# A minibinder against a Streptomyces DUF6415 protein

The binder covers a largely helical surface of its target, a DUF6415 family natural product biosynthesis protein from Streptomyces. Two helical stretches supply most of this surface, which has nonpolar side chains in the middle and charged and polar ones around the edge. The binder is an 82-residue helical miniprotein. All structures and effects on binding described here are computed, and none is measured.

Target sequence: MNATAHGAAEQVPEQMLPLDLQTMRETALRALGKGSENLSQEELDSLTRALRGMLALAIPEVTAAADKHPQGDVPRICALVGVEEASRHLRARPVPAASPWAPRQAQRLARSVMALTDHYVNLGGRA

Starting binder sequence: MTKKEREEAVEQIAKLLPWWLKNMSAESADALMDKIKKLSKDELEFFLEVLEKVAKKGDISPHAKALIKKVEKLLAEAKKKE

Structure prediction before any mutation:
């Protein structure tokens, strides 16, 4: 079961990317794309929860990737601005799924998810 | 960084930022402005090149357009001090 990385394998990671960028982008596009106005309350609620979870995972990963870059580095600066905005969206009180503002909430979260996937790649992450 | 490496870096970043700049909020533009005020002239020029490349590829938000103008002003101010 668990591989013993006892030096013989010498740091061969099984997963090169901690973030599943394809799934993140696909999920975000459901909130932003054509047909999003046809999502049910249940679908919007499920989508919103998924997007929040993705942001919670992505924020530390993008921050760590940015920290590997010099302070004046353009991709770092842009990524950290995106992280700050995503953090604010996570801290905001969730809007009920029945609210007429629920689609806008999902869209805000989705835009942050898309932004963080782009920033991650710009920082040297892999898709 | 060589001239070729700079052009390649600008192109790579410009390829990967269009979503963000197309959808940039006023809050993100303000936060970005606060961070870039600390940049050197050379760093501001690089940043502007990236922004302009993205703007050429397609629509960007009004907030990103305003950001570009502010970066141009900062760069002009930085050049006056030299």
């Amino acid at each position: 079961m668990n591989a013993t990385a006892h030096g013989a394998a010498e740091q061969v990671p099984e997963q090169m990317l901690p973030l599943d960028l394809q799934t993140m982008r696909e999920t975000a596009l459901r909130a932003l794309g054509k047909g999003s106005e046809n999502l049910s309350q249940e679908e919007l609620d499920s989508l919103t929860r998924a997007l929040r979870g993705m942001l919670a995972l992505a924020i530390p990963e993008v921050t760590a990737a940015a920290d590997k870059h010099p302070q004046g580095d353009v991709p770092r600066i842009c990524a950290l601005v995106g992280v700050e905005e995503a953090s604010r969206h996570l801290r905001a009180r969730p809007v009920p799924a029945a609210s007429p503002w629920a689609p806008r909430q999902a869209q805000r979260l989705a835009r942050s998810v898309m932004a963080l996937t782009d920033h991650y790649v710009n920082l040297g992450g892999r898709a | 960084m060589t001239k070729k490496e700079r052009e390649e870096a600008v192109e790579q970043i410009a390829k990967l930022l269009p979503w963000w700049l197309k959808n940039m909020s006023a809050e993100s533009a303000d936060a970005l402005m606060d961070k870039i005020k600390k940049l050197s002239k050379d760093e501001l020029e690089f940043f502007l090149e990236v922004l302009e490349k993205v703007a050429k590829k397609g629509d960007i938000s009004p907030h990103a357009k305003a950001l570009i103008k502010k970066v141009e002003k900062l760069l002009a101010e930085a050049k006056k001090k030299e």

Each design is made from, and compared with, the parent sequence, meaning the best one found up to that point.

## The target helix from V74 to R88

The first design carries A31Q, in the binder's second helix, where alanine rests against target V81. Taken alone, the A31Q variant may well bind the target far more tightly than the starting sequence. Glutamine keeps the V81 contact and adds a hydrogen bond to target R88, while a few contacts shift elsewhere. Its length probably lets it cover the valine and still reach the polar edge. This design becomes the parent sequence.

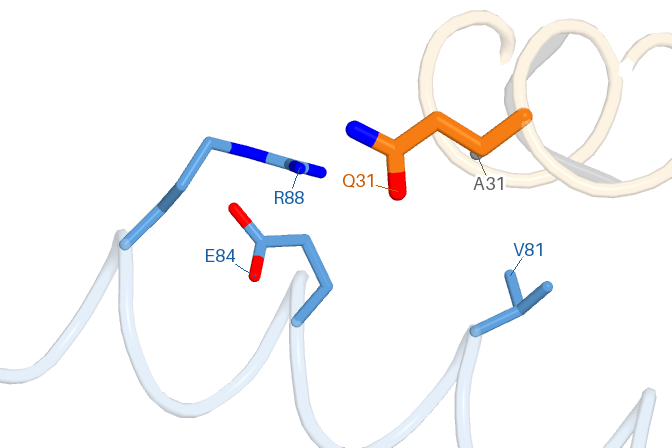
A31Q is shown with target V81, E84 and R88; in the close-ups the old side chain is gray, the new one orange and the target's residues blue. Only one of the repeated predictions is pictured each time, with dashes for its possible hydrogen bonds; the description keeps to bonds found in a majority of the models.

In S28Q/F47Q, the replaced serine hydrogen-bonds to target E85, and the phenylalanine, in the third helix, lies against target V74, I77 and C78. Introduced into the binder, the pair gives a predicted affinity that is severely compromised. No reliable binding mode emerges, and the parent sequence stays. Losing either a short hydrogen-bond donor or a ring on a nonpolar patch could be responsible.

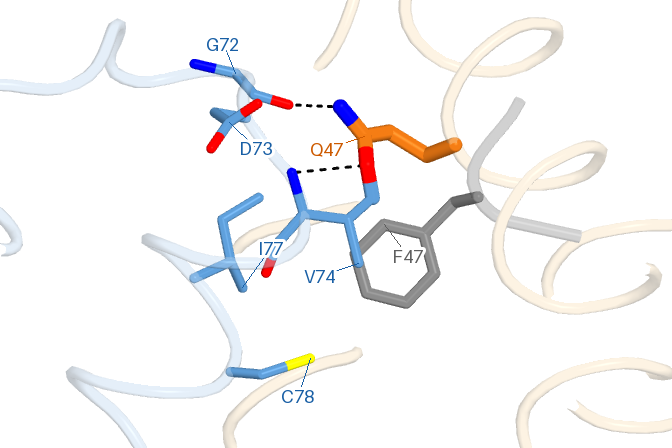
F47Q is shown with target G72, D73, V74, I77 and C78.

## Around target G72, V74 and N122

I13P/E43Y changes a first-helix isoleucine that touches target V74 and P75, and a third-helix glutamate that only grazes target G72. Per the model, the pair probably impairs recognition of the target greatly, and it is dropped. Binder P13 touches target N122 instead of the isoleucine's partners, Y43 skims target G72 and D73, and binder F47 loses target I77. Proline lacks a backbone NH and may disturb the helix, although the tyrosine could share the blame.

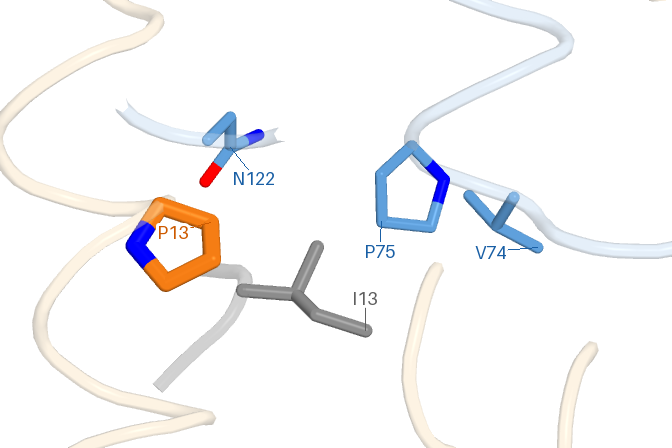
I13P is shown with target V74, P75 and N122.

L16A/L39Q replaces two binder leucines, the first lying on target V121 and N122 and the second, in a loop, on target I77. With both in the binder, predicted affinity falls steeply, so the parent sequence is unchanged. Binder Q39 still meets I77, but A16 keeps only N122. Binder L17 shifts from target C78 to D118, H119 and N122, and binder W20 and F47 lose target V81 and I77, respectively. Reduced nonpolar bulk may loosen the fit, though neither change is isolated.

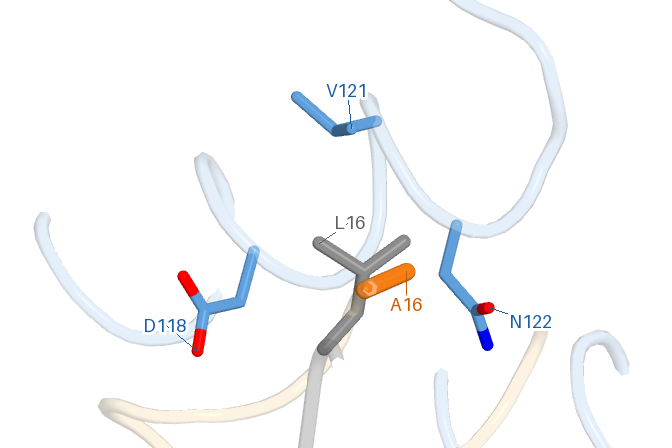
L16A is shown with target D118, V121 and N122.

I13N/S28D alters the binder's contact with target V74 and P75 along with its hydrogen bond to target E85. Predicted binding goes down sharply, and the design is discarded. The complex cannot be modelled with confidence. Asparagine puts an amide against nonpolar residues and aspartate brings a negative charge near E85, so either could be unfavorable.

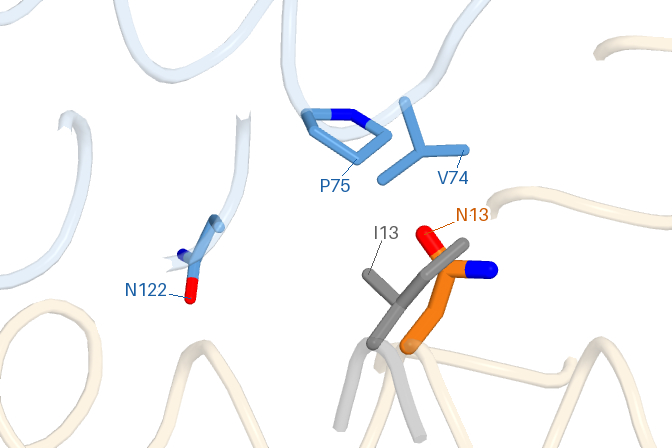
I13N is shown with target V74, P75 and N122.

E43Q removes the charge from the binder glutamate at the fringe of target G72. On its own, this variant may well bind far less tightly than the parent sequence, and it is not kept. The glutamine settles against G72 and binder E27 meets target R88, while binder I13, W19 and Q31 lose target V74, A115 and V81, respectively. The local contacts do not explain so large an effect.

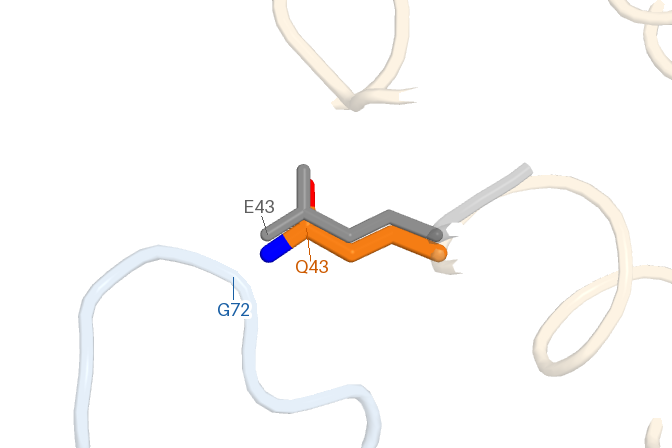
E43Q is shown with target G72.

F47Y adds a hydroxyl to the binder ring that covers target V74, I77 and C78. Introduced into the binder, it gives a computed affinity that is badly compromised, and phenylalanine stays. No dependable pose is found. One possible reason is that the site lacks room for a longer ring side chain, particularly one with a polar tip.

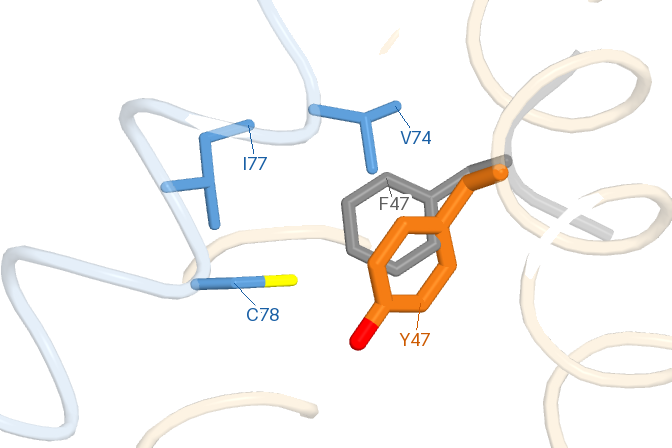
F47Y is shown with target V74, I77 and C78.

## The target face from R111 to N122

W19F/F47H changes two binder rings. The tryptophan touches target L32, R111, M114 and A115, and the phenylalanine touches target V74, I77 and C78. Per the model, the pair probably enhances recognition of the target greatly, and it becomes the parent sequence. Binder F19 keeps R111 and M114, and H47 keeps V74 and I77. Binder N23 now reaches R111, and binder V50 reaches V74. Smaller rings may let neighboring residues settle closer, but the gain cannot be assigned to either change.

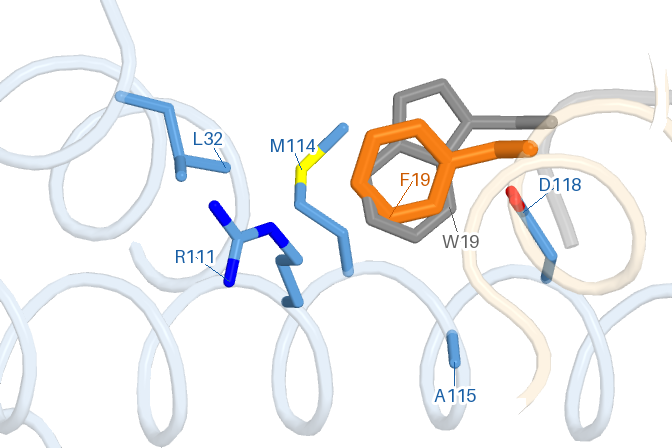
W19F is shown with target L32, R111, M114, A115 and D118.

L16R/Q31S replaces the binder leucine on target V121 and N122 and the glutamine that touches target V81 and bonds to R88. With these in the binder, predicted affinity rises, and both are carried forward. Binder R16 retains the leucine's partners despite lying near the like charge of target R25. Binder S31 stays on V81 and hydrogen-bonds to target E84, while binder L17 loses target C78. Arginine's long stem may stand in for leucine as serine finds a new polar partner, but their shares of the gain are unknown.

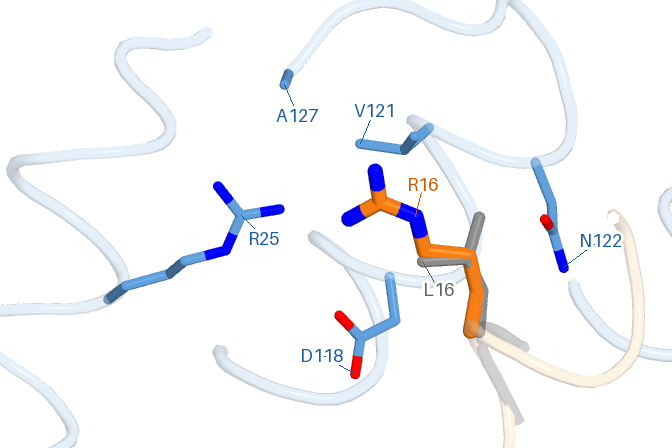
L16R is shown with target R25, D118, V121, N122 and A127.

R16F puts a neutral ring in place of the arginine that lies on target V121 and N122, close to target R25. Predicted binding stays about level, and the parent sequence keeps arginine. Phenylalanine touches both V121 and N122 with no charge to repel R25, and binder L17 regains target C78. This suggests that covering those residues matters more than carrying a positive charge.

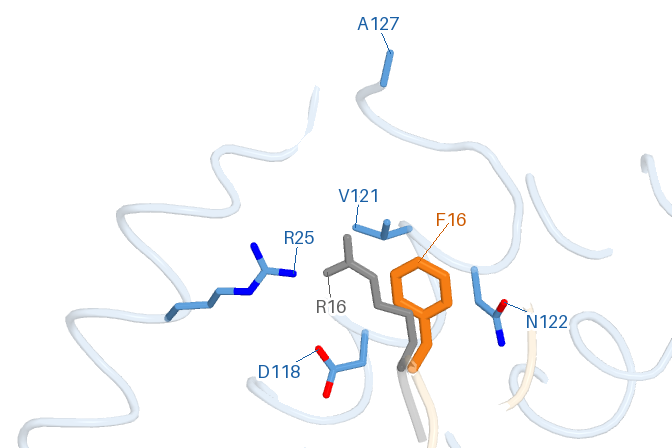
R16F is shown with target R25, D118, V121, N122 and A127.

R16K/E43L changes the same arginine, together with the binder glutamate that brushes target G72. This variant may well bind about as tightly as the parent sequence, which it does not replace. Lysine holds target V121 and N122, and leucine remains marginal at G72. Binder I36 gains target I77, and binder W20 loses target A115. Both new side chains seem to fill much the same roles as the old ones.

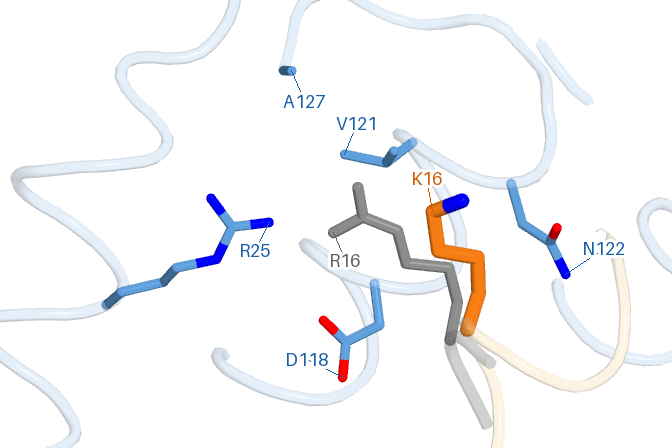
R16K is shown with target R25, D118, V121, N122 and A127.

R16K is next made singly, again replacing the arginine on target V121 and N122. Introduced into the binder, it gives a predicted affinity that is essentially conserved, and arginine stays. Lysine keeps both contacts, presumably through its similar stem, without the close approach to target R25, and binder L17 touches target C78. Comparison with the preceding design implies that E43L has little effect here, so position 43 does not always need a negative charge.

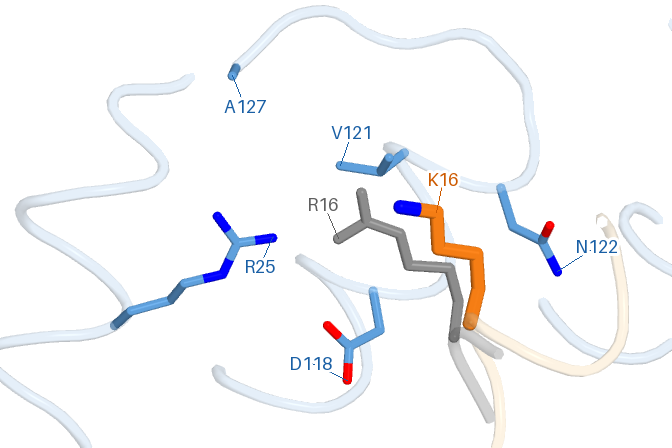
R16K, made singly, is shown with target R25, D118, V121, N122 and A127.

## The margins of the nonpolar patch

K35E reverses the charge of a second-helix lysine that lies across target I77 and V81 and forms a salt bridge with target E84. Per the model, the change probably leaves recognition of the target intact, and it is not adopted. Glutamate keeps only the I77 contact. The salt bridge thus seems dispensable, perhaps because charge pairs at an interface edge compete with water.

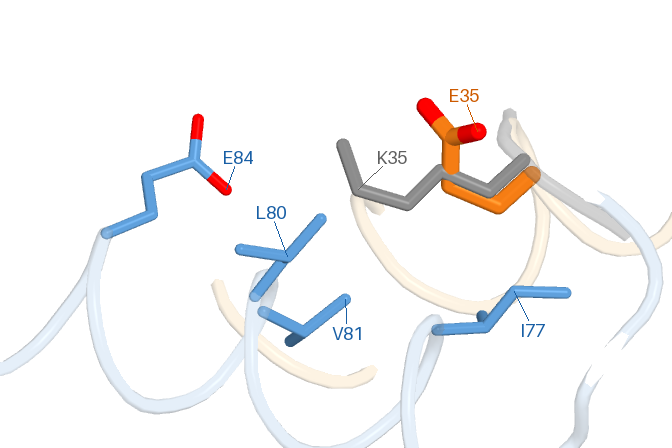
K35E is shown with target I77, L80, V81 and E84.

I13Q replaces the isoleucine that touches target V74 and P75 and, in this parent sequence, makes a backbone hydrogen bond with target N122. With glutamine in the binder, predicted affinity falls, and the change is rejected. Binder Q13 touches target D73 and P75 and bonds to the V74 backbone. Binder R16 moves away from target R25 and V121, meeting P75 and forming a salt bridge with D73 and a backbone hydrogen bond with N122. Binder F19 loses target L32. The new polar bonds apparently fail to make up for the lost nonpolar fit.

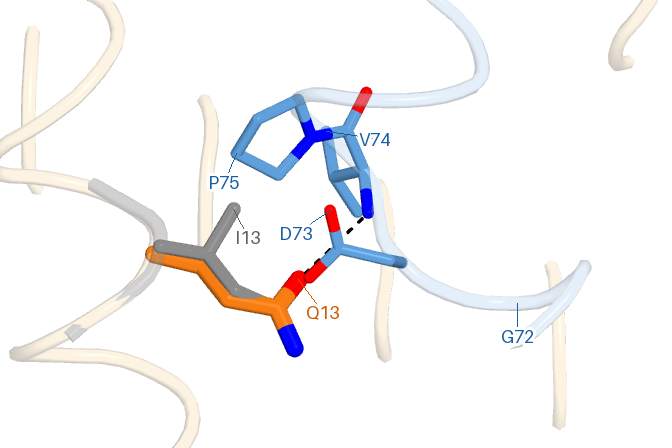
I13Q is shown with target G72, D73, V74 and P75, with the old binder laid onto the new pose.

L17Q/E43I changes two binder residues in only faint contact, the leucine with target C78, H119 and N122 and the glutamate with target G72. Predicted binding goes down steeply, and the parent sequence stands. Binder Q17 grazes target C78, D118 and N122, and I43 grazes G72. Binder L39 and V50 lose target I77 and V74, respectively, and binder R16 moves away from target R25. The leucine may help support the binder's own fold, but these contacts do not establish a cause.

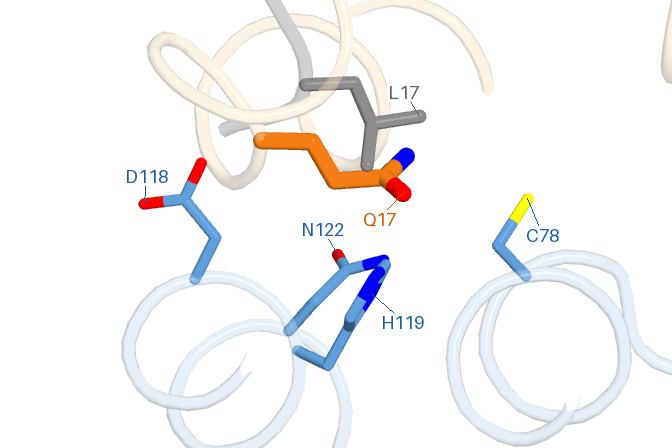
L17Q is shown with target C78, D118, H119 and N122.

E27K reverses a second-helix charge lying just within reach of target E85 and R88. Taken alone, the variant may well bind about as tightly as the parent sequence, which is retained. Lysine rests against R88 but forms no salt bridge. With target charges of both signs nearby, this peripheral position may have little preference.

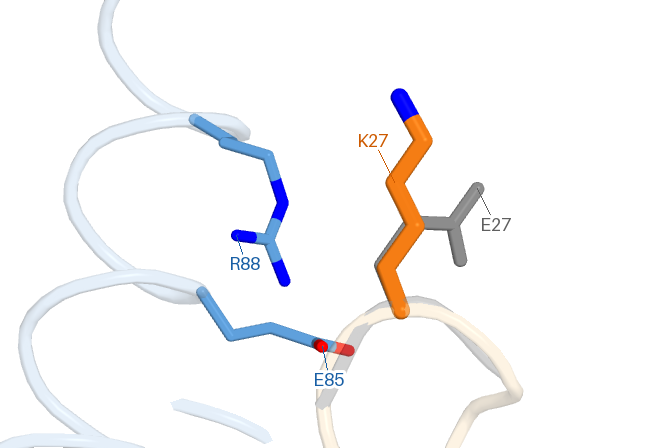
E27K is shown with target E85 and R88.

R16D puts a short acidic residue in place of the arginine that spans target V121 and N122 near target R25. Introduced into the binder, it gives a predicted affinity that is severely compromised, and it is set aside. Aspartate touches only N122. Binder I13 loses its backbone bond with N122 and binder F19 loses target L32, although binder L17 and I36 gain target C78 and I77, respectively. Like alanine, aspartate is probably too short to cover V121, which leucine, arginine, lysine and phenylalanine all reach.

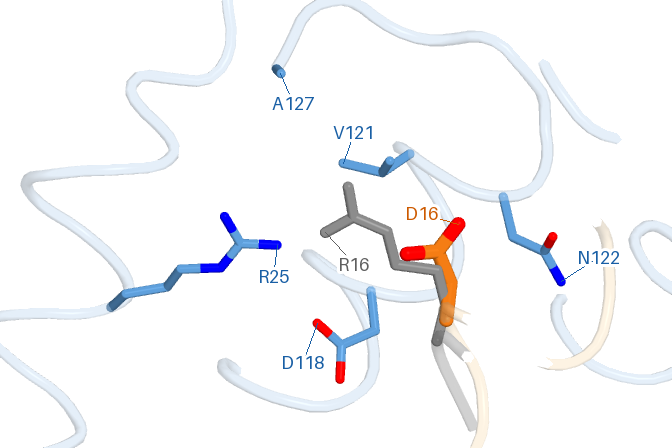
R16D is shown with target R25, D118, V121, N122 and A127.

## The whole interface

The best design overall carries L16R/W19F/A31S/F47H, with position 31 reached by way of glutamine. It is predicted to bind far better than the starting sequence, and its interface is modelled with confidence.

Final binder sequence: MTKKEREEAVEQIAKRLPFWLKNMSAESADSLMDKIKKLSKDELEFHLEVLEKVAKKGDISPHAKALIKKVEKLLAEAKKKE

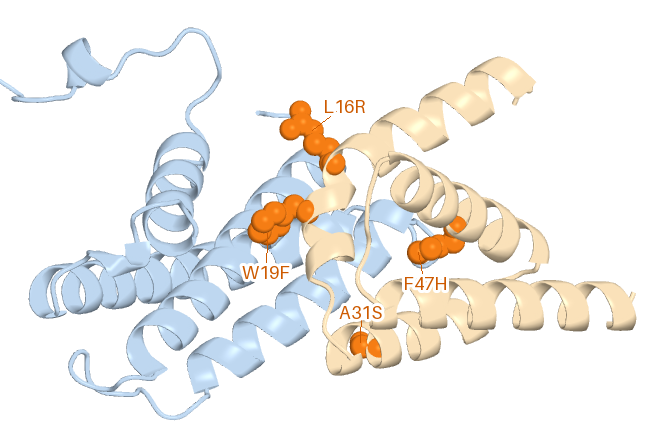
The final complex is shown with the target pale blue, the binder pale orange and the side chains that differ from the start as orange spheres.

The predictions favor a binder that covers the nonpolar patch of target V74, P75, I77, C78 and V81 and extends to M114 and V121. Binder position 13 favors isoleucine over glutamine, and position 16 favors a long or bulky side chain, positive or neutral, that reaches V121. Compact rings at 19 and 47, phenylalanine and histidine, are favored as a pair. Binder W20, never varied, bridges target C78, V81, A115 and H119, while binder L32, L39, F46 and V50 complete the cover.

At the polar edge, the predictions favor a residue at binder position 31 that touches target V81 and also hydrogen-bonds to target E84 or R88. Binder S25 and S28 bond to target E85, and charge reversal is tolerated at binder positions 27 and 35.

The predictions argue against I13Q, R16D, E43Q and F47Y, each unfavorable alone. Proline or asparagine at 13, alanine at 16, glutamine at 17, 39 or 47, glutamine or aspartate at 28, and tyrosine or isoleucine at 43 also call for caution, although each appears only within an unfavorable pair.